Scientist: The target is a TNase-like domain-containing protein from Pseudomonadota, possibly just one domain of it, and the binder is a 65-residue minibinder.

Target sequence: MWTSNVKQMYRQRLFFPLLLLLSLSTHATTLTGTVVSVADGDTITVLDAHHEQHKIRVAGIDAPEKAQPFGQRSKESLSAMVFGKEVDVHWHKQDRYQRIVGKVMVATSSCRASQCPKTLDAGLAQLSVGLAWWYEKYAKEQSPEDAGRYEFAAHEARAKRAGLWADGHPVPPWEWRKGER

Starting design: MLNPQDLRDRIRQTRNEEEFETLIRILEDNIKDGEYFPSEEKIAKEFIKLAKKLLKEVRKEKKKQ

The two are predicted to dock like this:
């Protein structure tokens, strides 16, 4: 009776810390589908296998607005990567506009096999070519690992003067939107 | 996804036929509504044309089995 109670307390304490560690784990649900529209440099529409359309905002980035300098180039860059292709969207939340906020994975255009692995991170690629901003306010949308990769890619793109960083006075989209009202 | 042989093989499965029919309809509607850049519209039209042709061929083959 004595030893039985001690073992139960000891097991509960061990499971309690383990459960807390597991509850802190972040995991994404995967949506798979075909990109049927690219609205701008960080927003797409995906048609799934159940014939439902989902609006996706690419996590961790903010692309120039359509009317903003580099807005059309940013949209064209994303479209060239993803339009008409199958993507995997790793996500865990929606925003207040009912958009899935997620990481968009797609096969590279250089793959010629019948089944190509989806190894291209479209958001990371947008940052790497200087056609989107890393926006630390949105870093909470990502795993710490992905946020670190996105931050580094954005800093590298700026150092190389890639895309919008070739402009002497680039305006971030969140400041540009203030001027539009 | 625009690999002609891969597209042909995917259409030949019954489930992929309905998927491609739905995708064609969405692409046609988006073209009609002016949603696409010229480059996107070109890709969408090429997809629609090829997928429609292959769907007809696959359906003929299935019907004669």
């Amino acid at each position: 009776m004595w030893t039985s109670n001690v073992k139960q307390m000891y097991r509960q304490r061990l499971f309690f810390p383990l459960l807390l560690l597991l509850s802190l784990s972040t995991h994404a649900t995967t949506l798979t589908g075909t990109v049927v529209s690219v609205a701008d440099g960080d927003t797409i529409t995906v048609l799934d296998a159940h014939h439902e359309q989902h609006k996706i905002r690419v996590a961790g980035i903010d692309a120039p607005e359509k009317a903003q300098p580099f807005g059309q180039r940013s949209k064209e860059s994303l479209s060239a990567m993803v339009f008409g292709k199958e993507v995997d969207v790793h996500w865990h939340k929606q925003d207040r506009y009912q958009r899935i906020v997620g990481k968009v994975m797609v096969a590279t255009s250089s793959c010629r096999a019948s089944q190509c692995p989806k190894t291209l991170d479209a958001g990371l690629a947008q940052l790497s070519v200087g056609l989107a901003w890393w926006y630390e306010k949105y870093a909470k949308e990502q795993s710490p690992e992905d946020a670190g990769r996105y931050e580094f890619a954005a800093h590298e793109a700026r150092a190389k003067r890639a895309g919008l960083w070739a402009d002497g006075h680039p305006v971030p989209p969140w400041e540009w939107r203030k001027g539009e009202r | 996804m625009l690999n002609p042989q891969d597209l042909r093989d995917r259409i030949r499965q019954t489930r992929n036929e309905e998927e491609f029919e739905t995708l064609i309809r969405i692409l046609e509607d988006n073209i009609k509504d002016g949603e696409y850049f010229p480059s996107e519209e070109k890709i969408a039209k090429e997809f629609i044309k090829l997928a429609k042709k292959l769907l007809k061929e696959v359906r003929k083959e299935k019907k004669k089995q």

Where do they meet?

Colleague: The binder's second and third helices and their connecting loop cover a hydrophobic patch formed by target V36, L47 and F83, bordered by polar residues such as T34, H51 and S79. All structures and outcomes here come from computation, with nothing measured experimentally. Each variant is compared with the baseline, the best design so far.

Scientist: What happens with R10E in the first helix and I26P in the second?

Colleague: That variant ranks far lower and has no reliable pose. In the baseline, R10 grazes target E86, and I26 rests against target V36, L47 and Q53. Proline probably disrupts the helix, and glutamate may repel E86, but their effects cannot be separated.

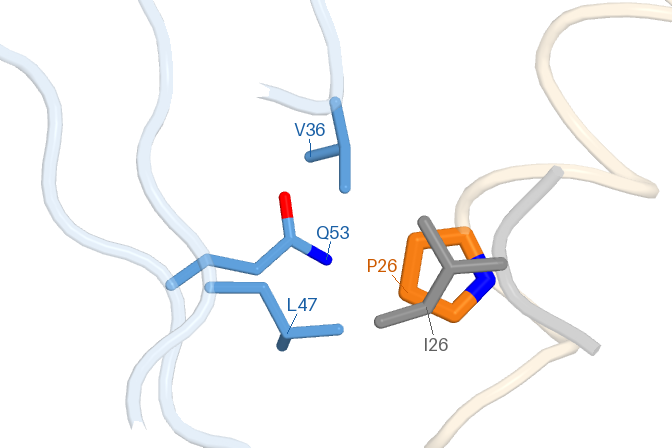
I26P near target V36, L47 and Q53, with the old side chain gray, the new one orange and target residues blue. The close-ups each come from a single predicted structure, whose polar contacts are dashed; the text counts only contacts that most of the models share.

Scientist: And R10F alone?

Colleague: It ranks lower, and the binder cannot be placed with confidence. Arginine evidently suits this position better, though its faint contact with target E86 hardly explains why.

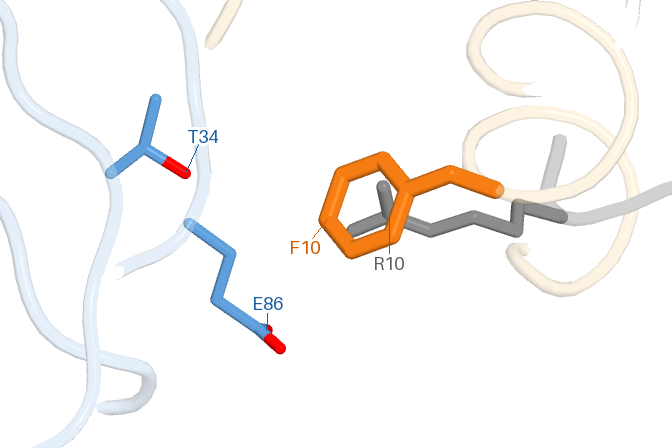
R10F, overlaid on the baseline pose, near target T34 and E86.

Scientist: What about E18D in the second helix?

Colleague: The ranking is essentially unchanged, so E18 stays. Glutamate lies against target H51, whereas the shorter aspartate only just reaches it, suggesting that this packing contributes little.

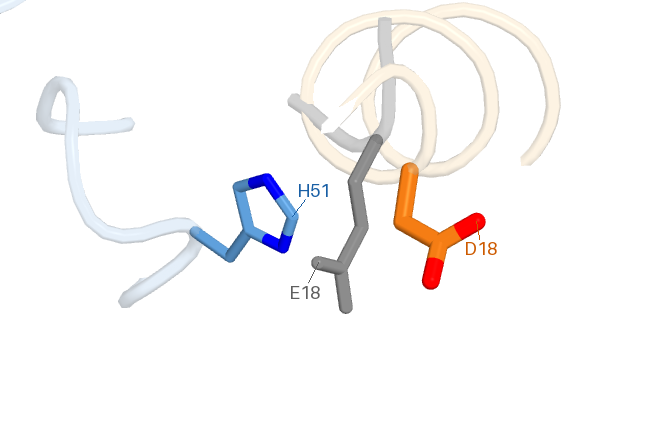
E18D beside target H51, with the old binder overlaid on the new pose.

Scientist: Suppose E18L comes with M1Q at the N-terminus?

Colleague: Predicted binding is about the same, and neither is kept. Leucine still meets target H51, while position 1 trades a light touch on target K85 for one on A80. The pose shifts, adding a hydrogen bond from binder R10 to target T34 but parting binder A44 from target F83, among other changes that may cancel out.

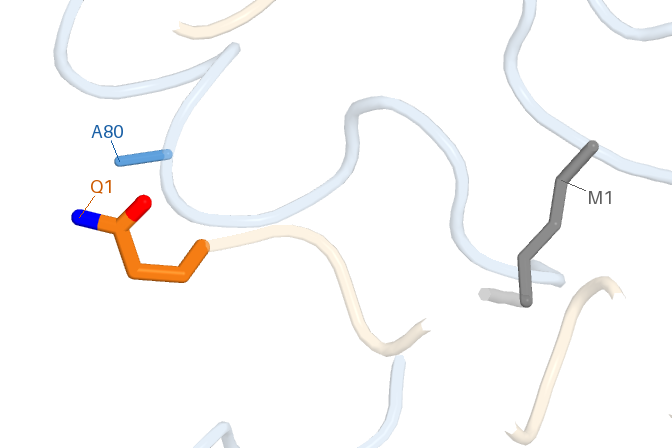
M1Q near target A80, with the old binder overlaid on the new pose.

Scientist: How does R10K fare with A44E, in the third helix?

Colleague: The pair is predicted to bind far worse. No dependable pose emerges. A44 normally sits against target F83, where a larger, charged side chain plausibly fits badly, although replacing the arginine near target E86 may also hurt.

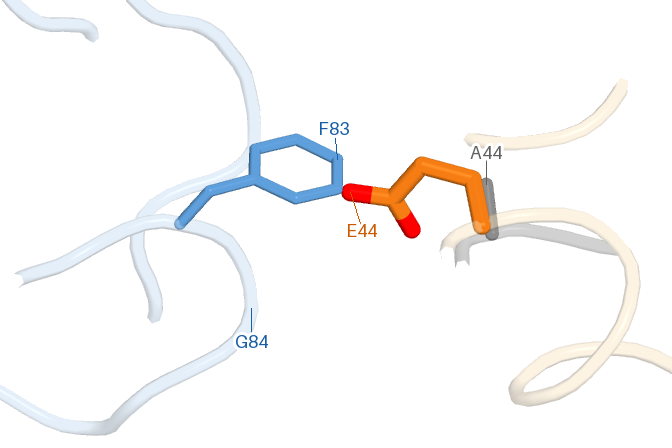
A44E, overlaid on the baseline pose, near target F83 and G84.

Scientist: What do M1A and the second-helix substitution L23F do?

Colleague: Together they rank lower. A1 skims target A80 as well as K85, and F23 contacts target T34 and L47, as leucine does. The ring might be too bulky, but the contacts offer no clear explanation.

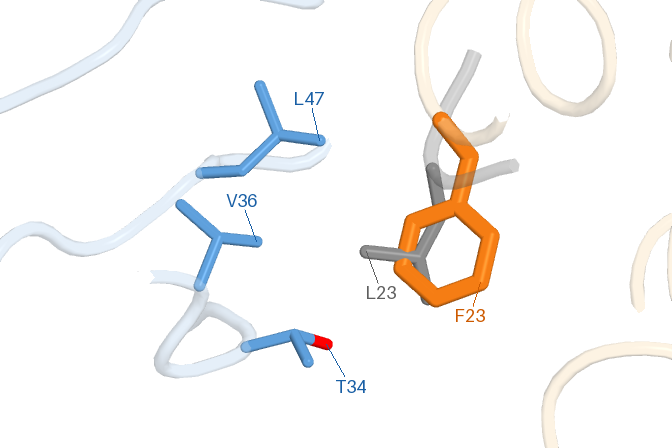
L23F with target T34, V36 and L47.

Scientist: And R10V with I43Y, in the third helix?

Colleague: This ranks far lower, without a trustworthy pose. I43 leans on target F83 in the baseline, so tyrosine may crowd that spot. Valine also removes the positive charge near target E86 and is less suited to a helix. Either could be responsible.

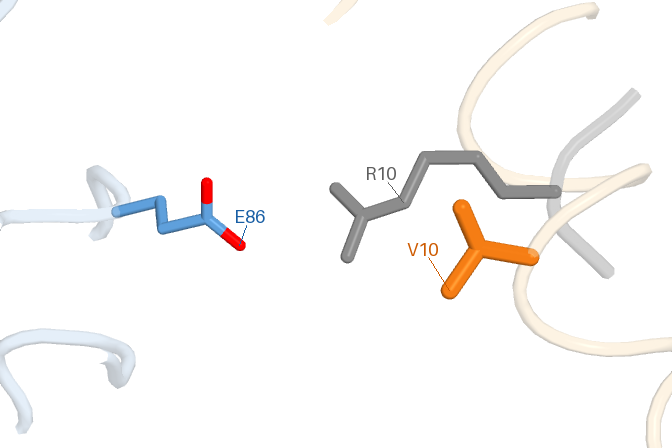
R10V near target E86.

Scientist: What about F37Y, in the loop between the second and third helices?

Colleague: It ranks about level, and phenylalanine stays. Both rings lie along target Q72, K75 and E76, so the added hydroxyl seems tolerated without offering anything.

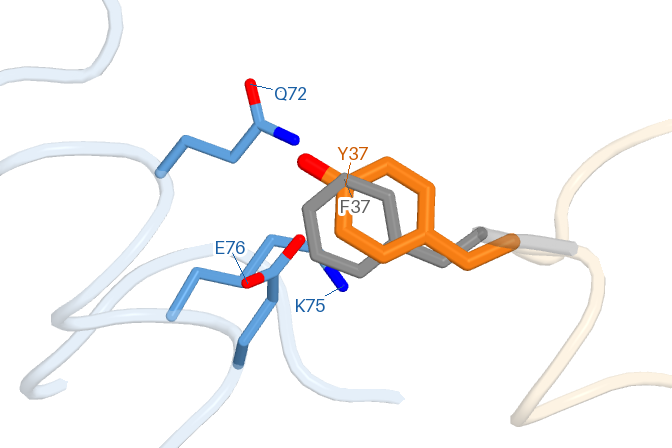
F37Y with target Q72, K75 and E76.

Scientist: What follows from L2I near the N-terminus and V58A late in the third helix?

Colleague: The variant ranks higher and becomes the baseline. Neither original residue has a lasting target contact; I2 now brushes target G84, while A58 still has none. Elsewhere, binder N3 gains a hydrogen bond to the backbone of target A113, and binder R10 to target T34. The benefit may be indirect, and neither substitution can take sole credit.

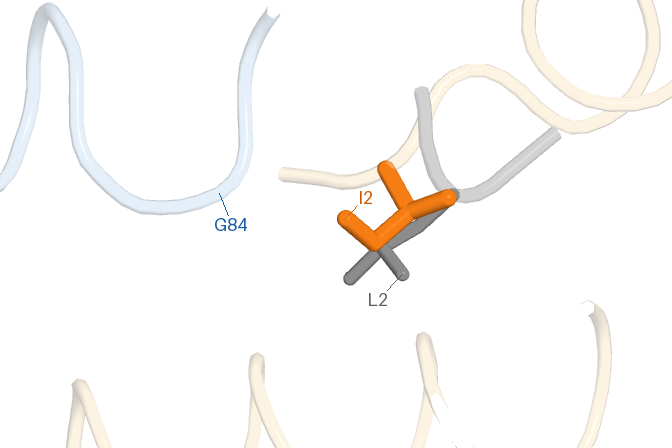
L2I near target G84.

Scientist: From there, how do the loop substitutions N16G and Y36D fare?

Colleague: They are predicted to bind far worse. Glycine gives up a slight contact with target H51. Aspartate loses both tyrosine's hydrogen bond to the backbone of target V36 and its packing against target F83. A new salt bridge between binder E40 and target K75 apparently cannot compensate.

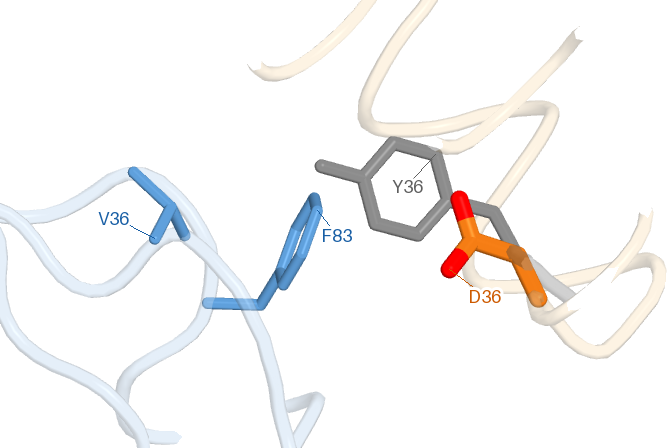
Y36D with target V36 and F83.

Scientist: And Y36D by itself?

Colleague: It too ranks far lower, now with no reliable pose, so this substitution is damaging on its own. Tyrosine probably matters because it can both cover target F83 and reach the V36 backbone, which a short, charged aspartate cannot.

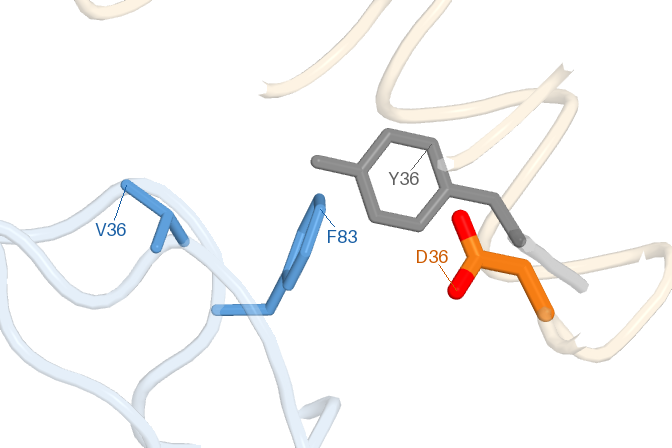
Y36D as a single substitution, near target V36 and F83.

Scientist: What does L23I do in the second helix?

Colleague: It ranks far higher and is carried forward. Isoleucine touches the same target residues as leucine, T34 and L47. Around it, binder F47 settles against target T34, and binder E18 takes over from T22 against target H51. Branching nearer the backbone may fit these strands more snugly than leucine or phenylalanine does, though the contacts only partly explain so large a gain.

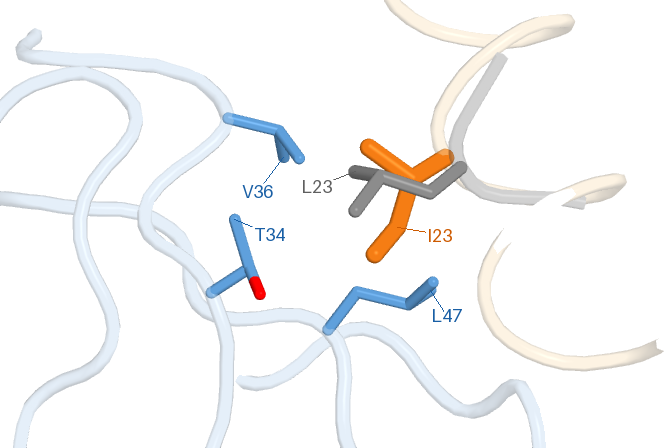
L23I with target T34, V36 and L47.

Scientist: What about Q5W and R10N, both in the first helix?

Colleague: Predicted binding is far worse, and the placement becomes uncertain. In this baseline, Q5 rests on target S114, while R10 hydrogen-bonds to target T34 and forms a salt bridge with E86. Asparagine lacks that reach and charge, and tryptophan may crowd the target loop.

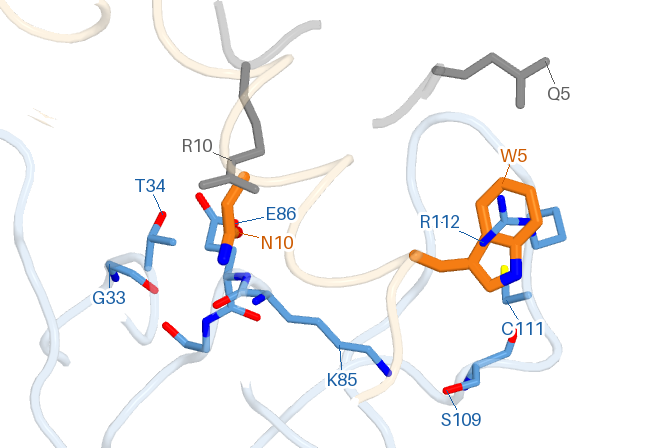
Q5W and R10N, overlaid on the baseline pose, with target residues including T34, E86, C111 and R112.

Scientist: And N3S near the N-terminus, with D9Y in the first helix?

Colleague: That combination ranks far lower. Y9 engages target S114 and Q115 more closely than aspartate, hydrogen-bonding to the S114 backbone. However, S3 loses asparagine's contact with target R112 and its bond to the A113 backbone, and binder I2 also lets go of R112. Those losses may outweigh the gains.

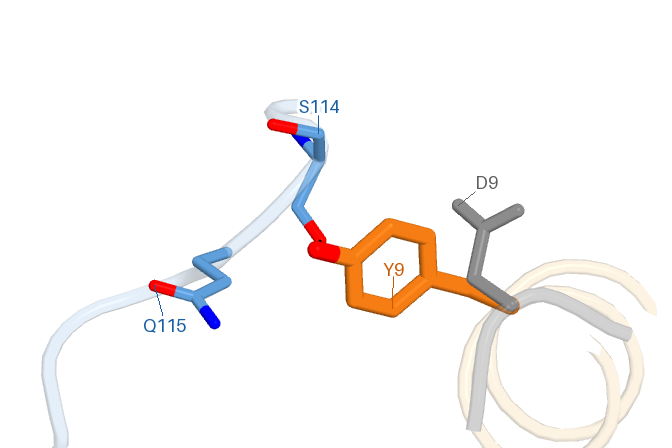
D9Y near target S114 and Q115, with the old binder overlaid on the new pose.

Scientist: How about P4A, at the start of the first helix, with E18T?

Colleague: This variant is predicted to bind better, and both substitutions join the baseline. T18 hydrogen-bonds to target H51, where glutamate simply rests against it. A4 drops proline's marginal contact with target R112, while binder D6 gains a bond to the backbone of target Q115, and binder N16 and T22 close in on H51. Threonine's hydroxyl may supply something aspartate and leucine lack, but P4A could also be responsible.

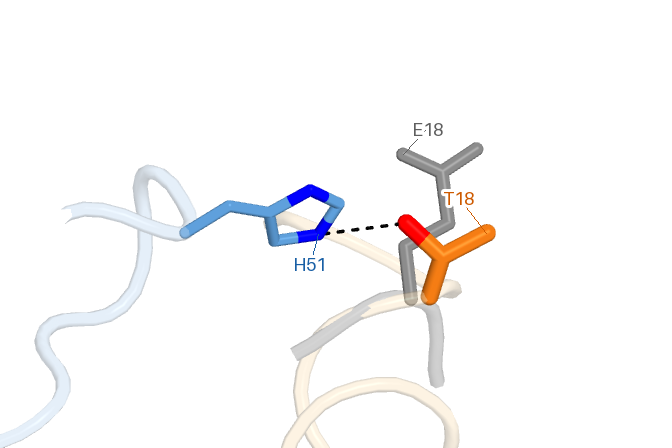
E18T beside target H51.

Scientist: What if N3S is paired with R10M?

Colleague: It ranks far lower and yields no convincing pose. Baseline N3 bonds to the backbone of target C111 and A113, which serine may be too short to reach. Methionine cannot reproduce arginine's polar links to target T34 and E86.

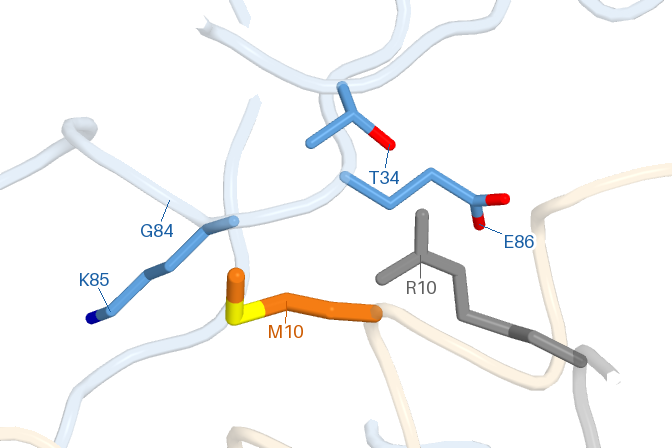
R10M, overlaid on the baseline pose, near target T34, G84, K85 and E86.

Scientist: And N3E with R10L?

Colleague: These are predicted to bind far worse. E3 loses asparagine's hold on target C111 to A113, and L10 lies against target L47 instead of bonding to T34 and E86. The pose shifts, with binder D6 moving from target Q115 to K85 and E86. Losing both polar anchors probably lets the first helix slide.

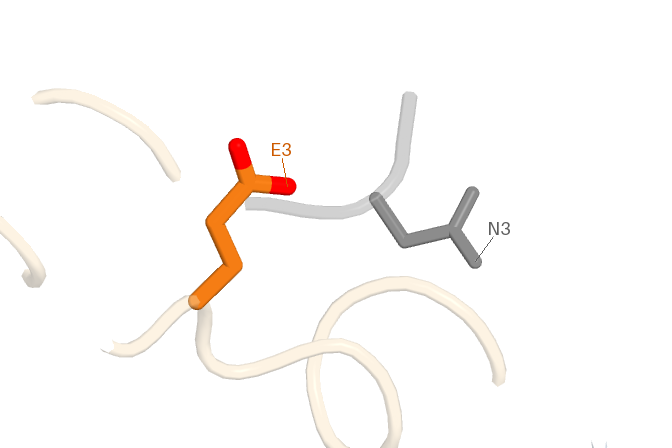
N3E, with the old binder overlaid on the new pose.

Scientist: Which design is best overall?

Colleague: The one carrying L2I, P4A, E18T, L23I and V58A. It ranks far higher than the start, with a confidently predicted interface.

Final design: MINAQDLRDRIRQTRNETEFETIIRILEDNIKDGEYFPSEEKIAKEFIKLAKKLLKEARKEKKKQ

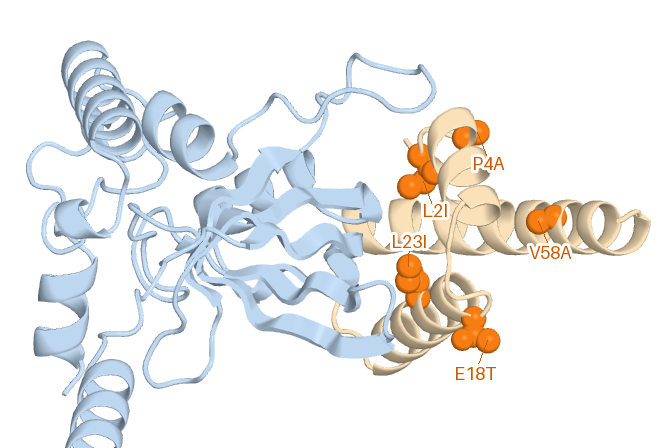
The final complex, with the target pale blue, the binder pale orange and side chains that differ from the start as orange spheres.

Scientist: So what does this target want from a binder?

Colleague: The predictions favor a hydrophobic center: binder I23 and I26 over the target strands around T34, V36 and L47, with binder Y36, I43 and a small A44 around target F83. Either phenylalanine or tyrosine serves at binder position 37.

At the rim, they favor polar side chains with suitable reach: N3 for the backbone of target C111 and A113, R10 for target T34 and E86, T18 for target H51, and E40 for target S79.

They argue most directly against aspartate at binder position 36 and phenylalanine at 10. Every other variant replacing R10 or N3 also ranks lower, as do those with I26P, L23F, I43Y or A44E, although those warnings come from paired substitutions.